Redesigning a minibinder against a bacterial VapC toxin

The target is a bacterial VapC family toxin from a type II toxin-antitoxin system, with this sequence: MSPARPLLLDTCAAIWLVNGDPMTADSRSSITAVQRANLGVYVSPMTAWEIATLVAKNRLRLALSPEAWFDALLDLAGVRLAAMPPKVLIASAVLPGTPPRDPVDRILAATGRAFGYLIITRDGELMDYAQAGHIEAIGC

The starting design is a minibinder of 63 residues: MERLERRFRRMMEEFEKQVQEYLEKNGLSPEDGDWWENDPEFQEIFRKFWRKLMKILRELKEQ

The predicted pose of the binder on its target:
Amino acid sequence: MSPARPLLLDTCAAIWLVNGDPMTADSRSSITAVQRANLGVYVSPMTAWEIATLVAKNRLRLALSPEAWFDALLDLAGVRLAAMPPKVLIASAVLPGTPPRDPVDRILAATGRAFGYLIITRDGELMDYAQAGHIEAIGC
Amino acid sequence: MERLERRFRRMMEEFEKQVQEYLEKNGLSPEDGDWWENDPEFQEIFRKFWRKLMKILRELKEQ
């Protein structure tokens, strides 16, 4: 059996998880394995920032306020809030190679590197960064 | 909100530049341990960044 690893969701993956939207078989298997092993499905505090901005820009409609939506995400089985200490923010400023252009994606990459998370994303720049060997990621 | 998002991006870019310049000036790499914890020059860089971040987050909450 492959050892399960703690996961880190990007914002799109978090939205799909809350909505119950279809995800890839690899993503579902990874989430199920992590829940079973009690390792944690992590979400970044920056996801709360992204949800709030998407709602304010009318790019996302929610039945709940962004704060209540994020609370509901954290109430899902096995979902935990990832730490964002100063060292993660500093690391995001000095990532190796060609890091993602978006600062939120850089914070996500630095979070995954600092804590050994497998990042669940479909963002092309994050996947490219993983292919370059700087983070570990799977498509959702 | 677009104005707040642009301020966040600009703030992050400024912080990243200042961190990179600090490391270059001092001959450090990002992996050289806890250089940032004990150096007053870096603490000032981080504190300026932190104030800007907190201001942006406060303004987001007020929306």
């Amino acid at each position: 059996m492959s050892p399960a690893r703690p996961l880190l969701l990007d914002t799109c993956a978090a939205i799909w998880l809350v909505n119950g939207d279809p995800m890839t078989a690899d993503s579902r298997s990874s989430i199920t394995a992590v829940q079973r092993a009690n390792l944690g499905v992590y979400v970044s505090p920056m996801t709360a920032w992204e949800i709030a901005t998407l709602v304010a820009k009318n790019r996302l409609r929610l039945a709940l306020s962004p704060e209540a939506w994020f609370d509901a995400l954290l109430d899902l089985a096995g979902v935990r809030l990832a730490a964002m200490p100063p060292k993660v923010l500093i690391a995001s400023a000095v990532l190796p190679g060609t890091p993602p252009r978006d600062p939120v994606d850089r914070i996500l990459a630095a979070t995954g590197r600092a804590f050994g998370y497998l990042i669940i994303t479909r963002d092309g720049e994050l996947m490219d960064y993983a292919q370059a060997g700087h983070i570990e990621a799977i498509g959702c | 909100m677009e104005r707040l998002e642009r301020r966040f991006r600009r703030m992050m870019e400024e912080f990243e530049k200042q961190v990179q310049e600090y490391l270059e000036k001092n001959g450090l790499s990002p992996e050289d341990g806890d250089w940032w914890e004990n150096d007053p020059e870096f603490q000032e860089i981080f504190r300026k960044f932190w104030r800007k971040l907190m201001k942006i987050l406060r303004e987001l909450k007020e929306q």

Every structure and outcome here is a computed prediction, and none has been checked in the laboratory.

The site on the target is mostly helical. At one end, target Trp49 meets binder Leu4, Phe8, Ile56 and Leu60. Further along, target Pro103 and Ile107 lie against binder Met12. Then comes a hydrophobic stretch, including target Leu89, Ile90, Ala93 and Val94, which faces several of the binder's aromatic rings. Charge plays a part too, as binder Glu5, Arg9 and Glu16 form salt bridges with target Lys57, Asp102 and Arg106, respectively. Each round makes substitutions in the best design so far, which we will call the current lead.

We begin with Met12Phe, and this variant is predicted to be a worse binder than the current lead. The methionine, in the binder's first helix, rests on target Pro103 and Ile107, while the variant cannot be placed reliably on the target. A flexible chain may fit here better than a rigid ring, and we keep the methionine.

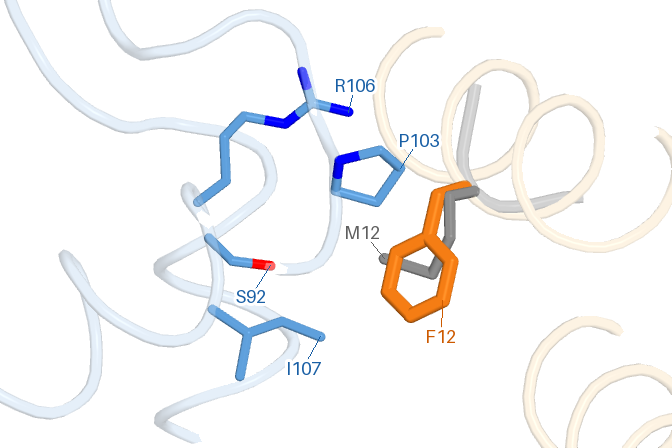
Met12Phe is shown with the old side chain in gray, the new one in orange, and target Ser92, Pro103, Arg106 and Ile107 in blue. Throughout, dashed lines are the polar contacts of just the one model drawn; some don't hold up in repeat predictions, and the text doesn't count them.

When Glu37Leu + Phe42Leu is applied in round two, contact with the target should weaken sharply. Binder Glu37 has no stable partner on the target, whereas binder Phe42 leans on target Ile90. The variant has no dependable pose. Losing the broad ring may be the cause, but we cannot separate the two substitutions, and neither is kept.

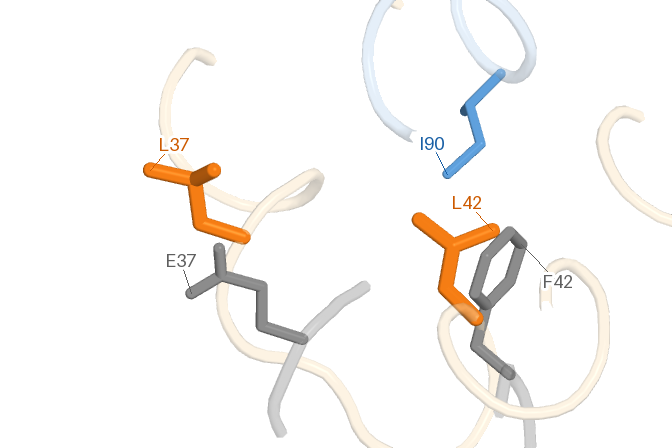
Phe42Leu and Glu37Leu appear with target Ile90.

Round three is Arg9Asn + Phe15Val, and computationally this design binds less favorably than the current lead. Binder Arg9 pairs with target Asp102, and binder Phe15 covers target Ile90 and Ala93. Asparagine has no charge and valine has less reach, so either could be responsible. No trustworthy complex emerges, and we drop the pair.

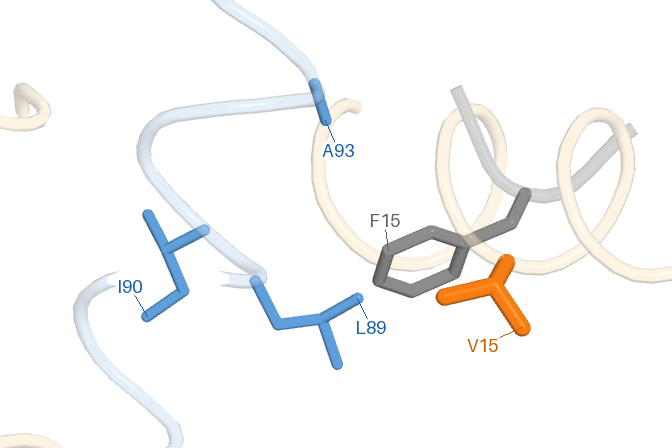
Phe15Val is drawn with target Leu89, Ile90 and Ala93.

In round four, the Val19Ile variant is predicted to be a far worse binder, and it is set aside. The valine sits against target Ala93 and Val94. Isoleucine adds only one carbon, so space may be tight, but with the variant's placement uncertain, the contacts do not explain so large a loss.

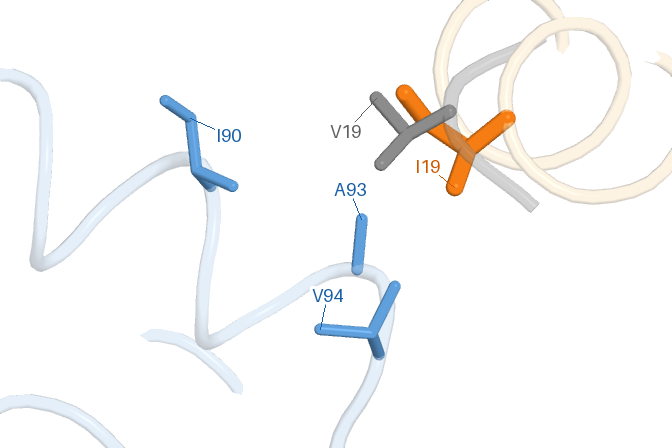
Val19Ile is seen beside target Ile90, Ala93 and Val94.

With Phe42His in round five, binding should weaken greatly. The phenylalanine, in the binder's third helix, touches target Ile90, and the variant finds no clear position on the target. Histidine keeps a ring, but a smaller, polar one that probably suits an isoleucine poorly. Phenylalanine stays.

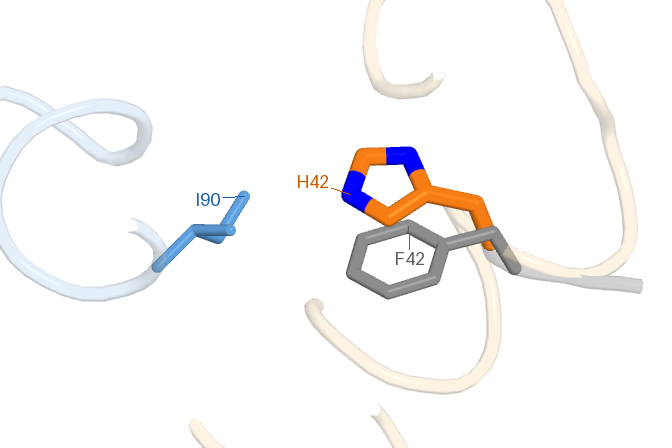
Phe42His is shown next to target Ile90.

Round six brings Glu16Arg + Trp35Phe, and in the calculations this design binds more favorably than the current lead. Binder position 16 still touches target Ala93, but its salt bridge to target Arg106 gives way to two positive charges close together. Binder Phe35 lacks the tryptophan's contact with target Ile90. Binder Val19 also lets go of target Val94, and binder Trp36 of target Pro86 and Lys87. These contacts do not explain the gain, and neither substitution can claim it alone. Both are carried forward.

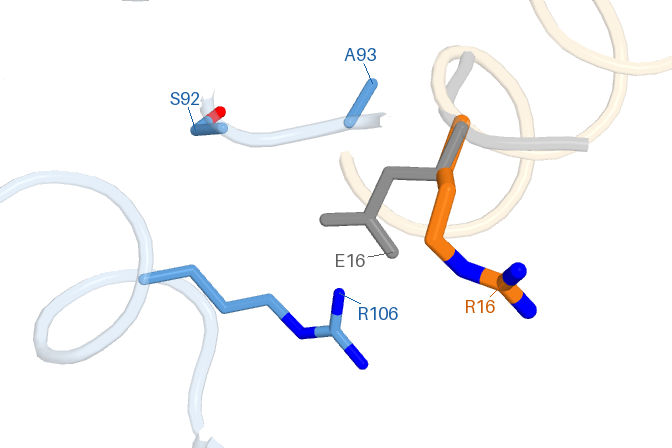
Glu16Arg appears with target Ser92, Ala93 and Arg106.

In round seven, the Phe46His variant is expected to be a much worse binder than the current lead. Binder Phe46 spans target Pro86, Leu89 and Ile90, nonpolar side chains that offer histidine no hydrogen bonds. That mismatch is a likely cause, although there is no reliable structure to inspect. We retain the phenylalanine.

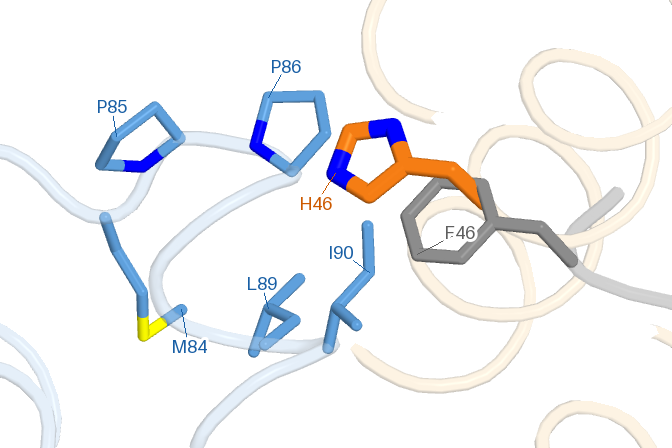
Phe46His is drawn among target residues including Pro86, Leu89 and Ile90.

When Glu5Lys + Leu60Phe is applied in round eight, the hold on the target should weaken severely. Binder Glu5 pairs with target Lys57, which a lysine could repel. Binder Leu60 lies on target Trp49 and Ala52, which a ring could crowd. The variant's pose is unresolved, as is each substitution's share of the loss, and both are discarded.

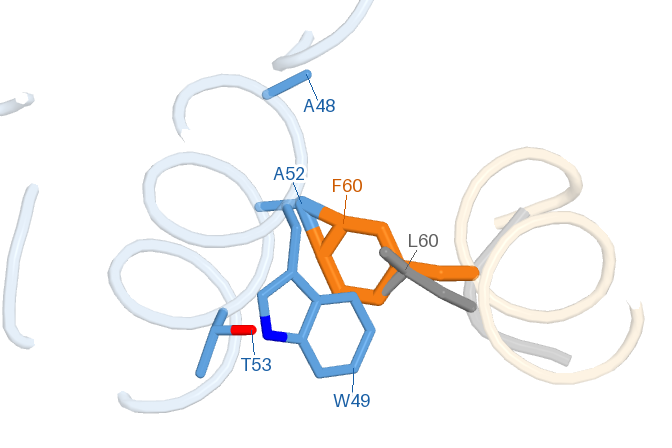
Leu60Phe is shown with target Ala48, Trp49, Ala52 and Thr53.

Round nine is Phe8Ile + Gln20Trp, and computationally it binds far less favorably than the current lead. Binder Phe8 nestles among target Met46, Trp49, Pro103 and Val104, while binder Gln20 only grazes target Ala93. Isoleucine may underfill that hollow, or tryptophan may be too bulky. Without a convincing pose we cannot say, and neither goes forward.

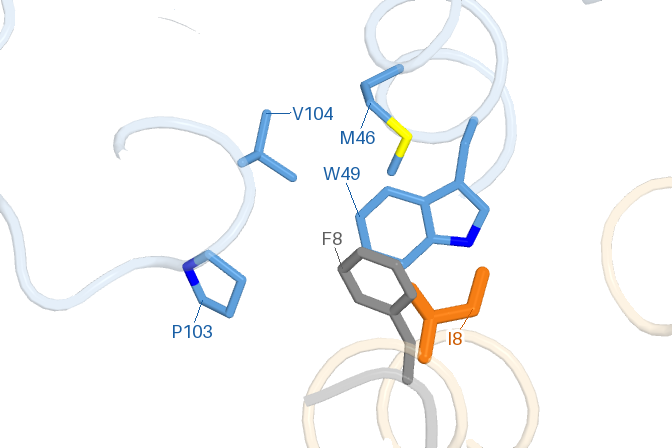
Phe8Ile is seen with target Met46, Trp49, Pro103 and Val104.

In round ten, the Trp50Tyr variant is predicted to be a far better binder, and it becomes the current lead. Tyrosine rests on target Leu89 just as tryptophan does, and binder Leu53 now reaches that leucine too. Perhaps the smaller ring lets the binder's third helix settle closer while still supplying an aromatic face.

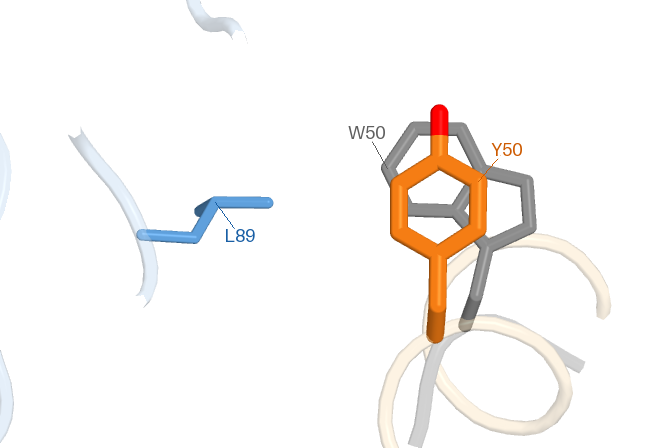
Trp50Tyr appears beside target Leu89.

With Arg16Gln in round eleven, binding should weaken. Glutamine keeps the contact with target Ala93 and replaces the like-charge encounter with a hydrogen bond to target Arg106, which looks attractive on paper. However, binder Gln20 loses its hydrogen bond to the backbone of target Ala93. That loss may contribute, and we keep the arginine.

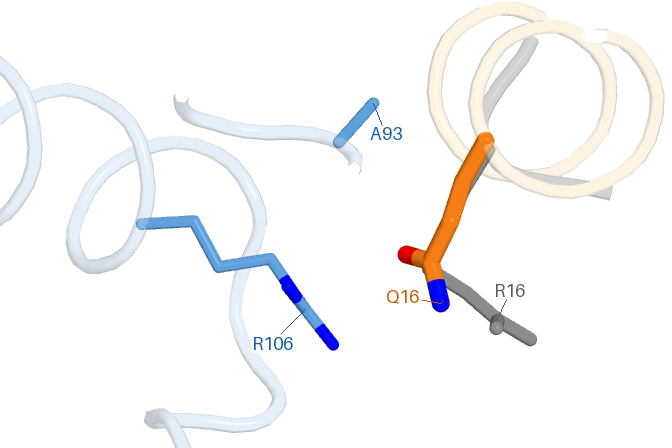
Arg16Gln is drawn with target Ala93 and Arg106.

Round twelve is Phe46Tyr, and as modelled it binds less favorably than the current lead. The ring still covers target Pro86, Leu89 and Ile90, but binder Leu53 comes away from target Leu89. The added hydroxyl may nudge the helix or sit poorly against this nonpolar surface, so phenylalanine remains.

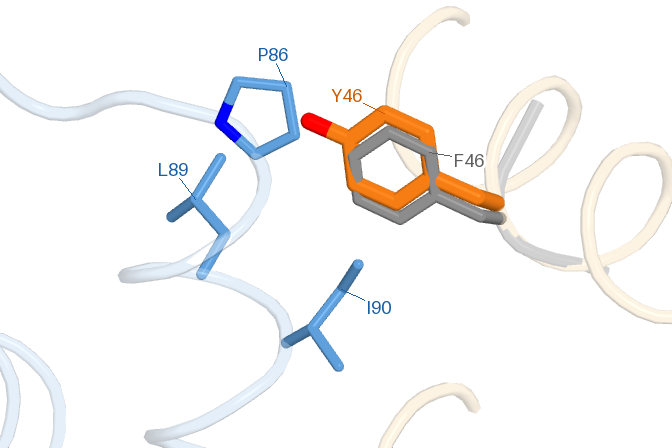
Phe46Tyr is shown against target Pro86, Leu89 and Ile90.

In round thirteen, the Phe42Asn variant is predicted to be a far worse binder, and it is dropped. A small polar amide replaces the ring that lies on target Ile90, and no well-defined complex results. Taken with the histidine result, this suggests that the position needs a large hydrophobic side chain.

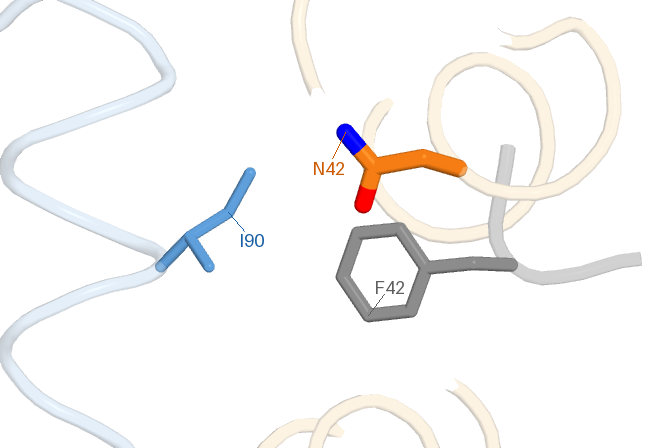
Phe42Asn is seen near target Ile90.

When Leu60Met is applied in round fourteen, contact with the target should strengthen. Methionine preserves the leucine's contacts with target Trp49 and Ala52, and binder Leu57 now joins in against that tryptophan. An unbranched, flexible chain may let the end of the helix fit more snugly around the ring. The substitution joins the current lead.

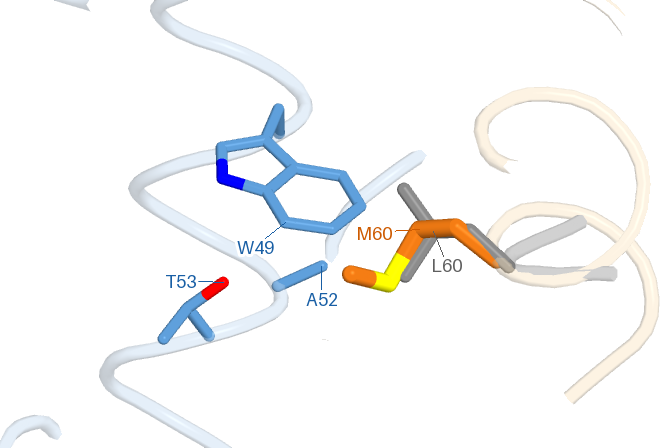
Leu60Met appears with target Trp49, Ala52 and Thr53.

Round fifteen combines Met12Phe + Gly33Val, and computationally this design binds less favorably than the current lead. Binder Phe12 keeps target Pro103 but trades target Ile107 for Ser92 and Arg106. Binder Val33 just brushes target Ile90, where glycine has no lasting contact. Binder Arg16 gains packing against target Arg106, while binder Val19 and Glu37 lose theirs against target Ala93 and Ile90, respectively. The losses may outweigh the gains, and neither substitution is kept.

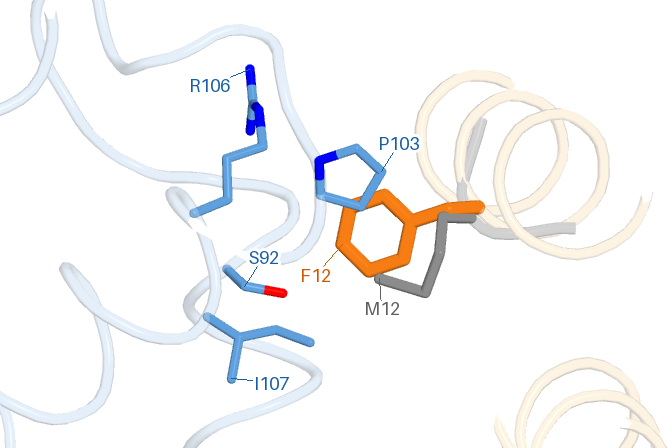
Met12Phe is drawn with target Ser92, Pro103, Arg106 and Ile107.

Round sixteen repeats Arg16Gln, now with binder Met60 in place, and the variant is again predicted to be a worse binder. Glutamine once more touches target Ala93 and hydrogen bonds to target Arg106. This time nothing is lost elsewhere, so the earlier loss at binder Gln20 cannot be the whole story. Arginine stays, for reasons the contacts do not reveal.

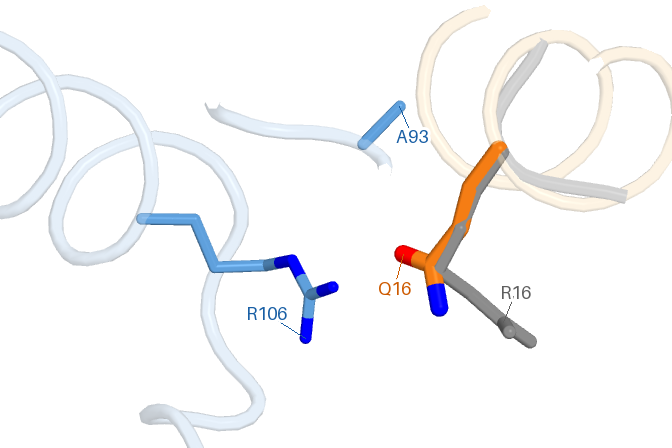
Arg16Gln is shown beside target Ala93 and Arg106.

With Met12Phe alone in round seventeen, binding should weaken greatly. The ring retains target Pro103 and Ile107 and adds target Ser92 and Arg106. Further away, binder Met1 gains target Ala52, but binder Leu57 leaves target Trp49. The bulkier residue may shift how the whole binder sits, so touching more of the target need not help. We keep the methionine.

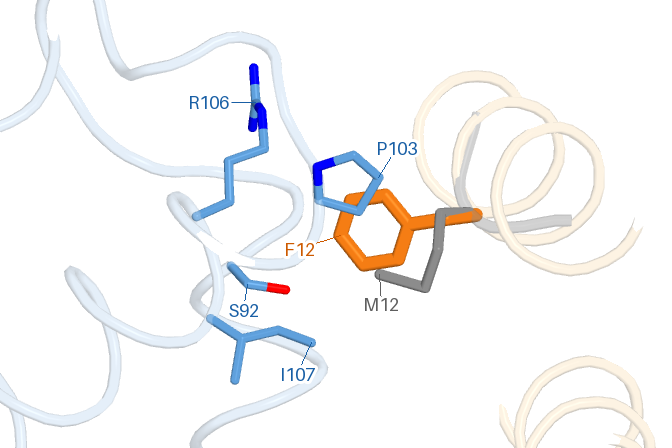
Met12Phe is seen among target Ser92, Pro103, Arg106 and Ile107.

Round eighteen is Arg16Gln + Val19Ile, and in the calculations it binds far less favorably than the current lead. Both outgoing residues rest on target Ala93, and the variant has no credible placement. Each substitution has already fared badly alone, so both may contribute, and we leave them behind.

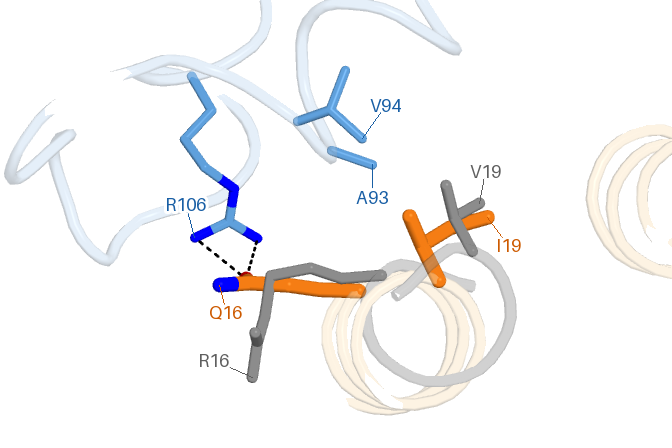
Arg16Gln and Val19Ile appear with target Ala93, Val94 and Arg106.

In round nineteen, the Arg16Gln + Phe46His variant is expected to be a much worse binder, and it is not kept. It replaces the arginine on target Ala93 and the phenyl ring on target Pro86, Leu89 and Ile90. Its new contacts cannot be read with confidence, but the result agrees with each substitution's showing on its own.

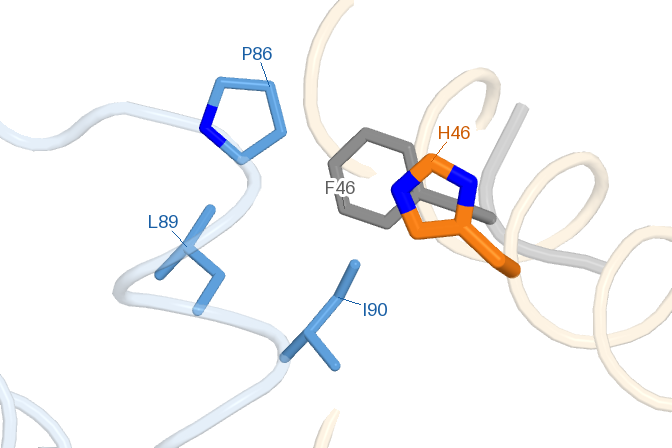
Phe46His is drawn beside target Pro86, Leu89 and Ile90.

The best design overall is therefore the one from round fourteen, carrying Glu16Arg + Trp35Phe + Trp50Tyr + Leu60Met. It is predicted to bind far better than the starting design, and its interface is modelled with confidence.

Here is its sequence: MERLERRFRRMMEEFRKQVQEYLEKNGLSPEDGDFWENDPEFQEIFRKFYRKLMKILREMKEQ

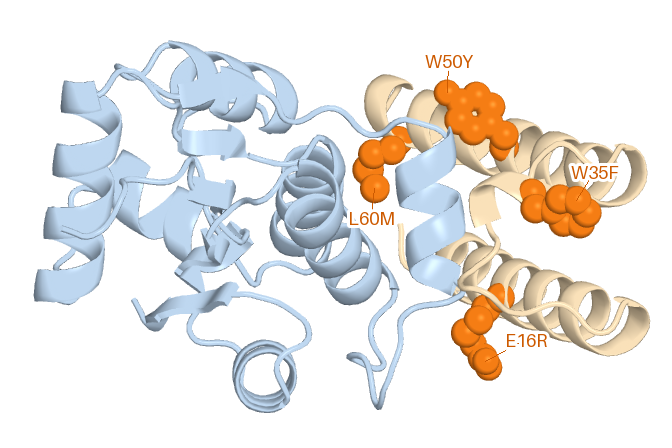
The whole final complex is shown with the target in pale blue, the binder in pale orange, and the side chains that differ from the start as orange spheres.

So what does this target want from a binder? The predictions favor a closely fitted hydrophobic face, built mainly from the first and third helices. Binder Phe8 sits between target Trp49 and Pro103, flexible binder Met12 lies on target Pro103 and Ile107, and binder Phe15, Phe42 and Phe46 surround target Ile90. The clearest gains come from tyrosine at binder position 50, against target Leu89, and methionine at position 60, against target Trp49. Each keeps its own contacts while a nearby binder leucine joins the interface.

Around that face, the best design has salt bridges from binder Glu5 to target Lys57, binder Arg9 to target Asp102, and binder Asp34 and Glu37 to target Lys87, although none is tested in isolation. Beside target Ala93, the predictions favor valine over isoleucine at binder position 19, and arginine over glutamine at position 16, despite the neighboring positive charge.

They argue against phenylalanine at binder position 12, and against polar replacements at positions 42 and 46, even a single added hydroxyl at 46. Shrinking the rings at positions 8, 15 and 42 also looks unfavorable, though that evidence comes only from paired substitutions. On this surface, the predictions favor side chains that fit well with their neighbors over those that simply add bulk or contacts.